The target was an Hsp20/alpha crystallin family protein from a Thermoproteota archaeon: MEREMEFMEREMERLLREAKPGRGPYVYGFSLTVGPDGRPVFRTFGNVPRVTGEEGYRTPFVDVIHDREAGEIKVIAEIPGVSKEDIKVRASEDRVEISAERGERRYRASVDLPAEVDVESARATYNNGVLEVTFKTKEKKRPGREIAVE

The starting design was a 67-residue minibinder: SLRERAFREYAFYSARFAELVAEKYPDAEVGLTIDDKNDKDTVVLYSEKYDFSVVDEKFVALLEKLQ

This is the structural model for those sequences.
Amino acid sequence: MEREMEFMEREMERLLREAKPGRGPYVYGFSLTVGPDGRPVFRTFGNVPRVTGEEGYRTPFVDVIHDREAGEIKVIAEIPGVSKEDIKVRASEDRVEISAERGERRYRASVDLPAEVDVESARATYNNGVLEVTFKTKEKKRPGREIAVE
Amino acid sequence: SLRERAFREYAFYSARFAELVAEKYPDAEVGLTIDDKNDKDTVVLYSEKYDFSVVDEKFVALLEKLQ
Repeated sequence: MEREMEFMEREMERLLREAKPGRGPYVYGFSLTVGPDGRPVFRTFGNVPRVTGEEGYRTPFVDVIHDREAGEIKVIAEIPGVSKEDIKVRASEDRVEISAERGERRYRASVDLPAEVDVESARATYNNGVLEVTFKTKEKKRPGREIAVE
Repeated sequence: SLRERAFREYAFYSARFAELVAEKYPDAEVGLTIDDKNDKDTVVLYSEKYDFSVVDEKFVALLEKLQ
């Protein structure tokens, strides 16, 4: 018990030494909840520099949910004040780039996915200021399954 | 429940992480909110000198090892 706490503290101190010096202001945050399987679910927000260098863009609040049982990844971004036509989503097997611009409302995020996805399976909806992008994950091996022919 | 125990453990380490930031980076401002009703905690870091975004995925990976 105390050994686990000391281990975690040393690991957290190691991670903090990786913080990059720069010219701020930097705002960074996360929210933690717990999924149905007992695993942590994080939402991150702030001036995340993954697409930075362009002033005037906000990083939207993004939540990434990996449902391993269903073989799906959902990326949920809060992008209020735009229309669905203002939103651009680009994805690769391991990353999603989201942008939206409407007047002075400018959002941009680059999100690394926790597993490789089938990009052609992507589905996106936008309702009430919330963008939801769903992917099926790639299966490396699935013995004994018949593939449906259409 | 399993979810409540897991949340308590993760919230404990999120709080400890926030304390470490305040200790190691005294010119940073750190906010912590724990919402027991919704099993949610939030950490916010503000700094003129340091970008902490680099640690988010590694911190998540560290917490997942508690399983």

The site comprised a target helix, a loop running from Ala19 to Pro25, and a sheet that included the strand from Tyr26 to Val34. The binder paired its second strand with that strand and laid its two helices against the surrounding side chains. All structures and effects on binding described here were computed, and none was measured. Each trial was compared with the incumbent, the best design up to that point.

## Trial 1: position 41

With isoleucine in place of Asp41, predicted affinity increased, and the variant became the incumbent. Both residues made a backbone hydrogen bond with target Leu32 and rested against it. Isoleucine, being nonpolar and well suited to strands, was probably the better neighbour for leucine.

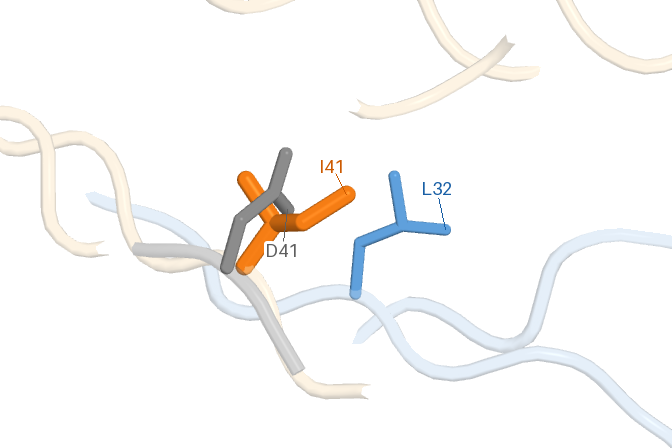
Isoleucine (orange) in place of Asp41 (gray) beside target Leu32 (blue), with the old binder laid onto the new pose. Each close-up shows one of several predicted models, with close polar atoms joined by dashes; the text goes by what most predictions agree on, which may be fewer bonds.

## Trial 2: positions 2 and 10

Valine in place of Leu2 and phenylalanine in place of Tyr10 were together predicted to be harmless, and the incumbent stayed. In the first helix, Val2 only grazed target Gly38, which leucine had leaned on. Phe10 kept target Leu32, Val34 and Pro40 but lost target Arg39 and a hydrogen bond to the Gly38 backbone, suggesting that the hydroxyl was dispensable.

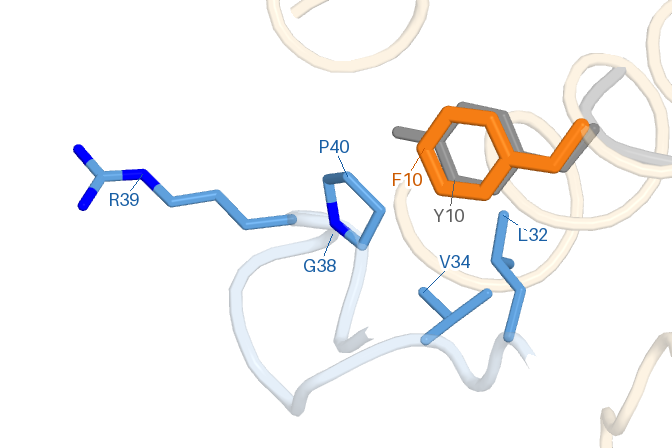
Phenylalanine in place of Tyr10, among target Leu32, Val34, Gly38, Arg39 and Pro40.

## Trial 3: positions 46 and 66

A variant with serine in place of Tyr46 and methionine in place of Leu66 was expected to be a weaker binder and was set aside. On the pairing strand, tyrosine had covered target Pro25, Val27 and Pro80, a nonpolar patch that serine hardly reached. In the second helix, Met66 kept target Met8 but lost Glu4. Either loss could have contributed.

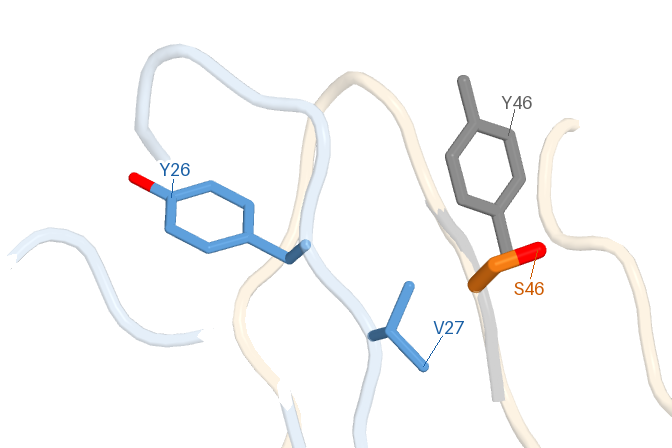
Serine in place of Tyr46, overlaid near target Tyr26 and Val27.

## Trial 4: positions 50 and 63

Predicted affinity decreased sharply with glutamate in place of Tyr50 and alanine in place of Leu63, so neither was kept. The loop tyrosine had lain against target Ala19 and Pro21, which the charged glutamate merely brushed. Ala63 still met target Phe42 from the second helix, though with a much smaller side chain. Both swaps plausibly buried less nonpolar surface.

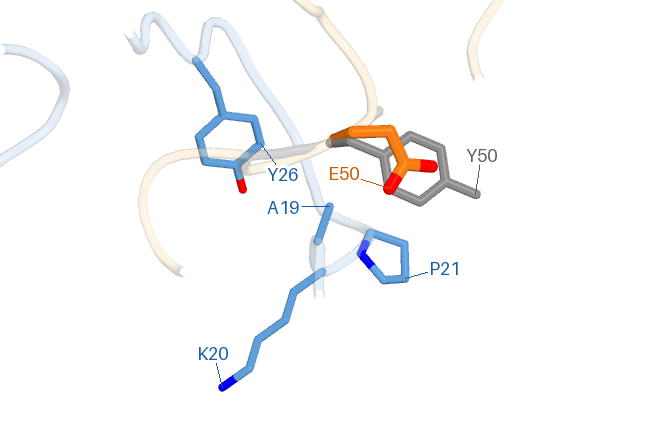
Glutamate in place of Tyr50, overlaid near target Ala19, Lys20, Pro21 and Tyr26.

## Trial 5: positions 48 and 51

Methionine in place of Glu48, with alanine in place of Asp51, was predicted to be very harmful and was dropped. The original loop residues had made backbone hydrogen bonds with target Gly24 and Lys20 and touched target Pro25 and Tyr26. The variant could not be placed reliably on the target, leaving its contacts and the cause uncertain.

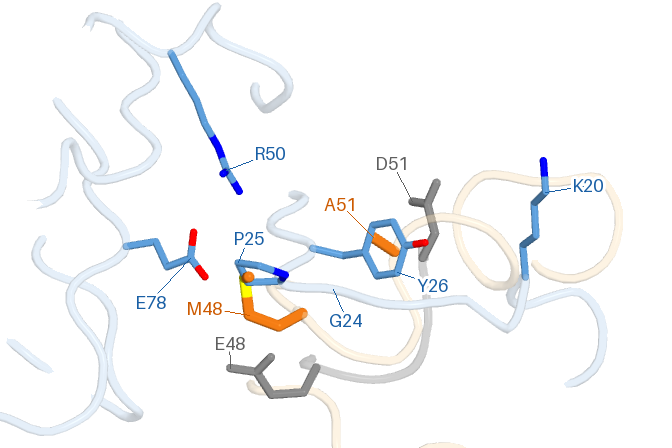
Methionine in place of Glu48 and alanine in place of Asp51, laid onto the earlier pose near target Lys20, Gly24, Pro25 and Tyr26.

## Trial 6: positions 41 and 46

Arginine in place of both Ile41 and Tyr46 decreased predicted affinity, and the incumbent stood. Arg41 preserved the backbone bond with target Leu32 but no longer packed against it, while Arg46 reached target Val27 without Pro25 or Pro80. Flexible, charged side chains apparently covered these nonpolar patches poorly, although their separate effects were unknown.

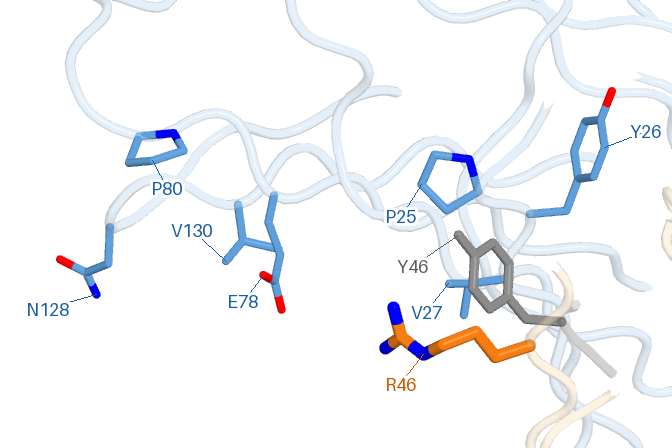
Arginine in place of Tyr46, near target Pro25, Val27, Glu78 and Pro80.

## Trial 7: positions 47 and 50

Phenylalanine in place of Ser47 and methionine in place of Tyr50 were expected to give a much weaker binder and were discarded. Phe47, ending the strand, retained the backbone bond with target Tyr26, and Met50 still met target Ala19 and Pro21, so local contacts explained little. Contacts elsewhere with target Leu16, Glu18 and Phe42 were lost, perhaps because added bulk shifted the binder.

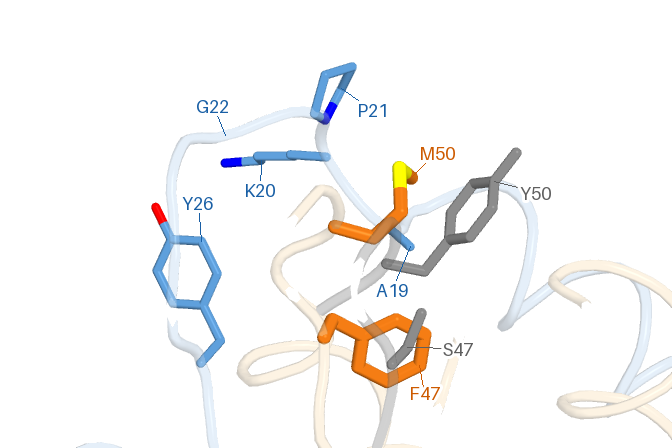
Phenylalanine in place of Ser47 and methionine in place of Tyr50, near target Ala19, Pro21 and Tyr26.

## Trial 8: positions 17 and 47

With valine in place of both Phe17 and Ser47, predicted affinity decreased greatly, and the incumbent remained. Phe17 had reached from the first helix to target Met12 and Leu16, and Ser47 had paired with target Tyr26. No dependable pose emerged for the variant. Limited room at position 47 would fit this trial and the previous one, but neither isolated it.

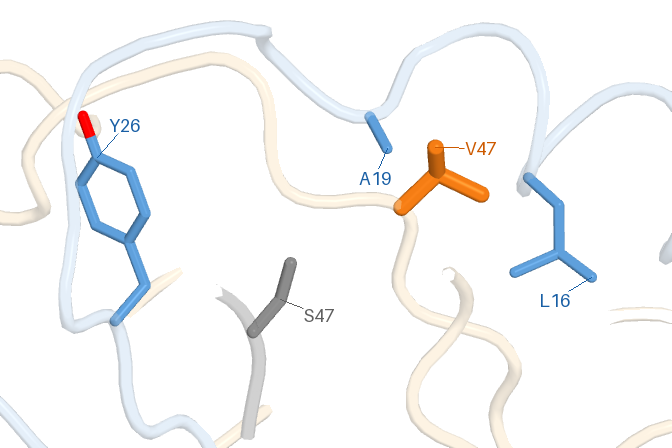
Valine in place of Ser47, laid onto the earlier pose near target Leu16, Ala19 and Tyr26.

## Trial 9: positions 16 and 49

Valine in place of Arg16 and methionine in place of Lys49 left predicted affinity about level and were not adopted. Val16, in the first helix, gave up a salt bridge with target Glu9 but touched that residue and target Met12. In the loop, Met49 maintained the bond with target Gly22, which involved only backbone atoms.

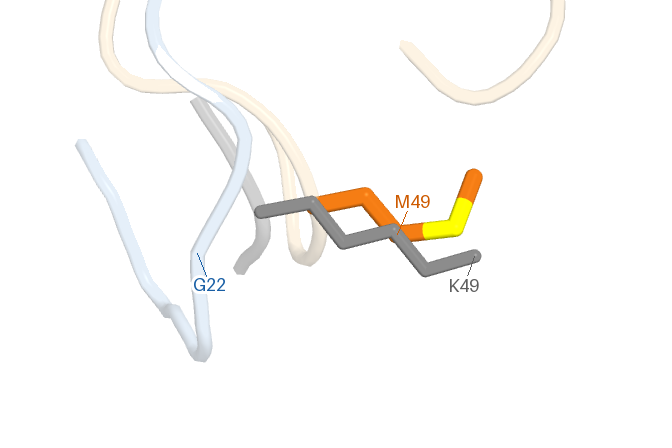
Methionine in place of Lys49, beside target Gly22.

## Trial 10: positions 9 and 53

Lysine in place of Glu9, with glycine in place of Ser53, was predicted to be helpful, and both entered the incumbent. The binder's first helix had held a negative charge near target Glu4. Lysine formed a salt bridge there instead, and binder Tyr13 gained a hydrogen bond to the same glutamate. Position 53, opening the second helix, skimmed target Tyr28 before and after. Charge reversal was a plausible explanation, but was never tested alone.

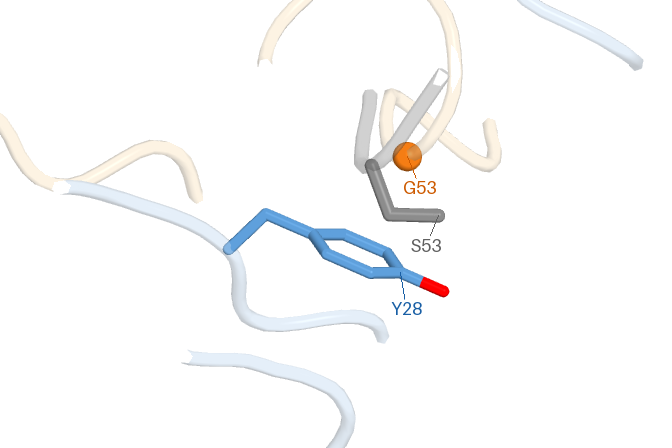
Glycine in place of Ser53, overlaid beside target Tyr28.

## Trial 11: positions 29 and 40

Predicted affinity hardly moved with glutamine in place of Glu29 and isoleucine in place of Lys40, so the incumbent was retained. Position 29, on the first strand, had no lasting target contact in either form. On the second strand, Ile40 stayed against target Thr33 but lost a salt bridge with target Asp63, seemingly at little cost.

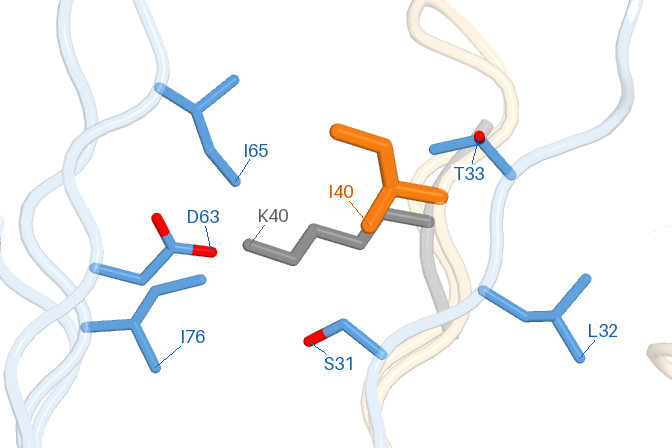
Isoleucine in place of Lys40, near target Thr33, Asp63, Ile65 and Ile76.

## Trial 12: positions 17 and 51

The combination of valine in place of Phe17 and asparagine in place of Asp51 was predicted to be harmful and went no further. Val17 still touched target Met12. Asn51 kept target Tyr26 but lost hydrogen bonds with target Lys20 and Tyr28, which may have loosened the loop. Binder Lys9 also lost its salt bridge, so no single cause stood out.

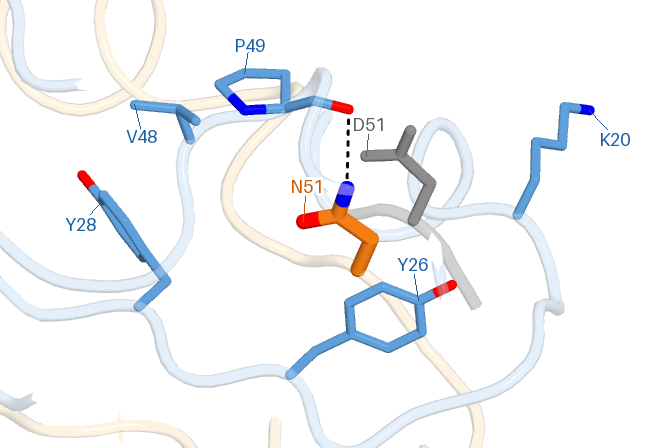
Asparagine in place of Asp51, near target Lys20, Tyr26 and Tyr28.

## Trial 13: positions 53 and 56

With serine in place of Gly53 and valine in place of Asp56, the design was expected to be a stronger binder and became the incumbent. The restored serine now rested on target Tyr28, to which binder Glu57 gained a hydrogen bond. Val56 kept aspartate's contacts with target Tyr28 and Gly29 and added Phe30. A nonpolar residue probably suited this aromatic surface, while removing glycine may have steadied the second helix.

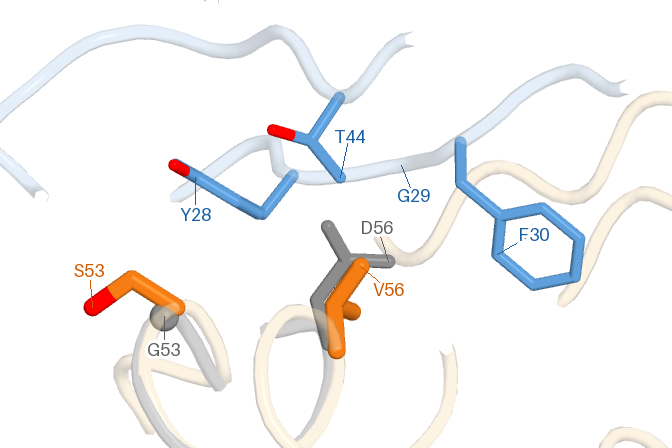
Serine in place of Gly53 and valine in place of Asp56, overlaid near target Tyr28, Gly29, Phe30 and Thr44.

## Trial 14: position 60

Leucine in place of Val60 was predicted to be harmless but did not displace the incumbent. From the second helix, it held target Phe30 and Phe42 while losing Thr44 and Arg68. Either aliphatic residue seemed adequate against the aromatic rings.

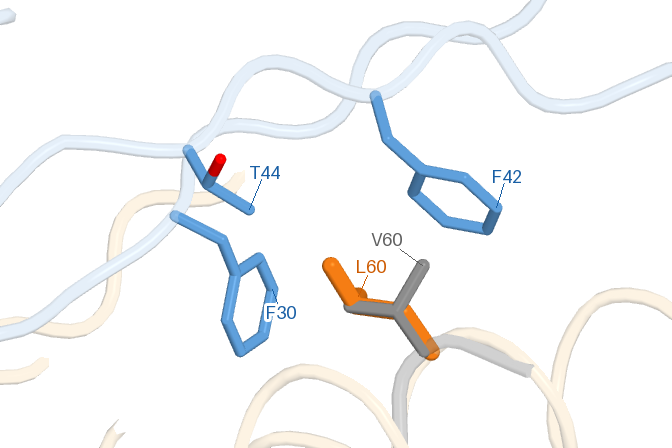
Leucine in place of Val60, overlaid near target Phe30, Phe42 and Thr44.

## Trial 15: positions 3 and 7

Predicted affinity decreased with isoleucine in place of both Arg3 and Phe7 in the binder's first helix, and the pair was rejected. Ile3 lay along target Val34, Gly35 and Pro36, but its side chain could not reproduce arginine's hydrogen bond to the Val34 backbone. Ile7 still met target Val34. The missing bond or the missing ring might have been responsible.

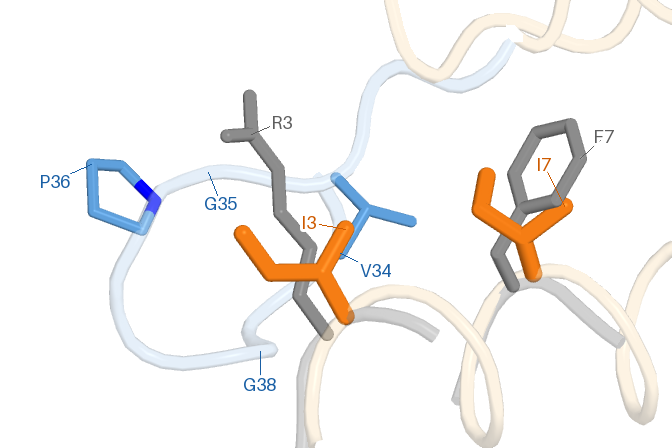
Isoleucine in place of Arg3 and Phe7, near target Val34, Gly35, Pro36 and Gly38.

## Trial 16: positions 41 and 58

Methionine in place of Ile41 and isoleucine in place of Lys58 were jointly predicted to be very harmful, and neither was carried forward. Ile41 had paired with target Leu32, while Lys58, in the second helix, had touched target Leu15 and formed a salt bridge with target Glu18. The variant's placement was too uncertain to show which interactions survived.

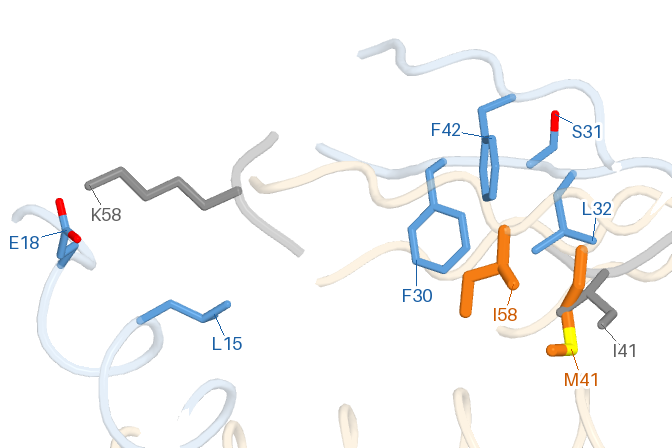
Methionine in place of Ile41 and isoleucine in place of Lys58, laid onto the earlier pose near target Leu15, Glu18 and Leu32.

## Trial 17: position 44

Threonine in place of Val44 was expected to make a weaker binder, so valine stayed. From the pairing strand, valine had pressed against target Phe45, whereas threonine made only glancing contact there and with target Val27 to Gly29. Since the two are similar in shape, exchanging a methyl group for a hydroxyl probably spoiled a nonpolar contact.

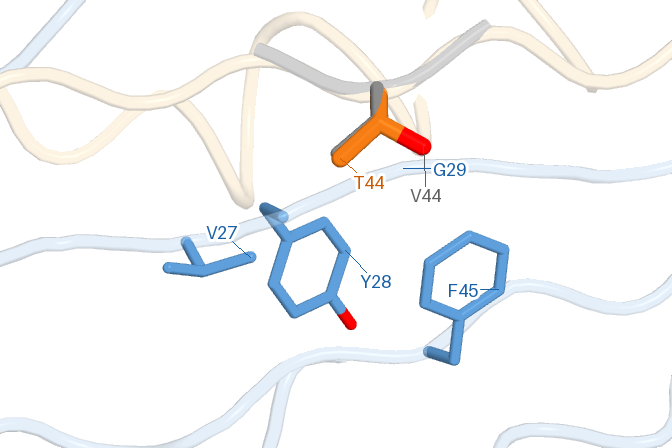
Threonine in place of Val44, near target Val27, Tyr28, Gly29 and Phe45.

## The resulting design

The best design overall came from trial 13: SLRERAFRKYAFYSARFAELVAEKYPDAEVGLTIDDKNDKITVVLYSEKYDFSVVVEKFVALLEKLQ

It carried lysine in place of Glu9, isoleucine in place of Asp41 and valine in place of Asp56. Its interface was modelled with confidence, and it was expected to be a much stronger binder than the start.

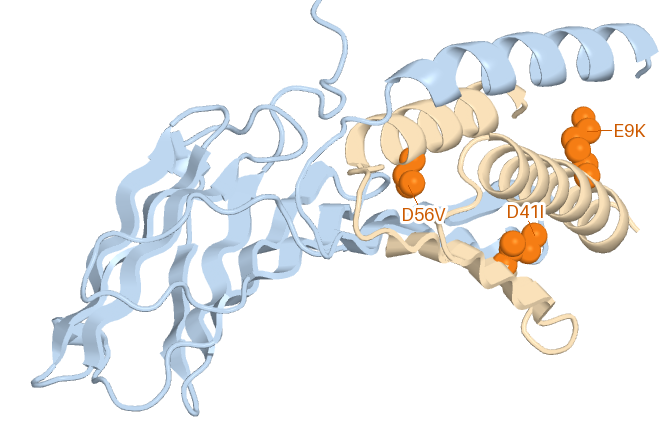
The final complex, with the target pale blue, the binder pale orange and the side chains that differ from the start as orange spheres.

The predictions favored a binder whose second strand and following loop paired with the target backbone and covered the adjacent nonpolar patches. Single swaps supported branched, nonpolar residues at binder positions 41 and 44, facing target Leu32 and Phe45, and allowed either valine or leucine at 60. Less directly, paired swaps favored tyrosines at 46 and 50, a nonpolar residue at 56 over target Tyr28 and Phe30, and a positive charge at 9 opposite target Glu4.

With the same caution, the predictions favored keeping binder Arg3, Phe7, Phe17, Ser47, Asp51, Lys58 and Leu63, whereas positions 2, 10, 16, 29, 40 and 49 tolerated the swaps tried. They weighed against larger side chains at 47, like charges facing each other, and polar or charged replacements for the residues covering the target's nonpolar surface.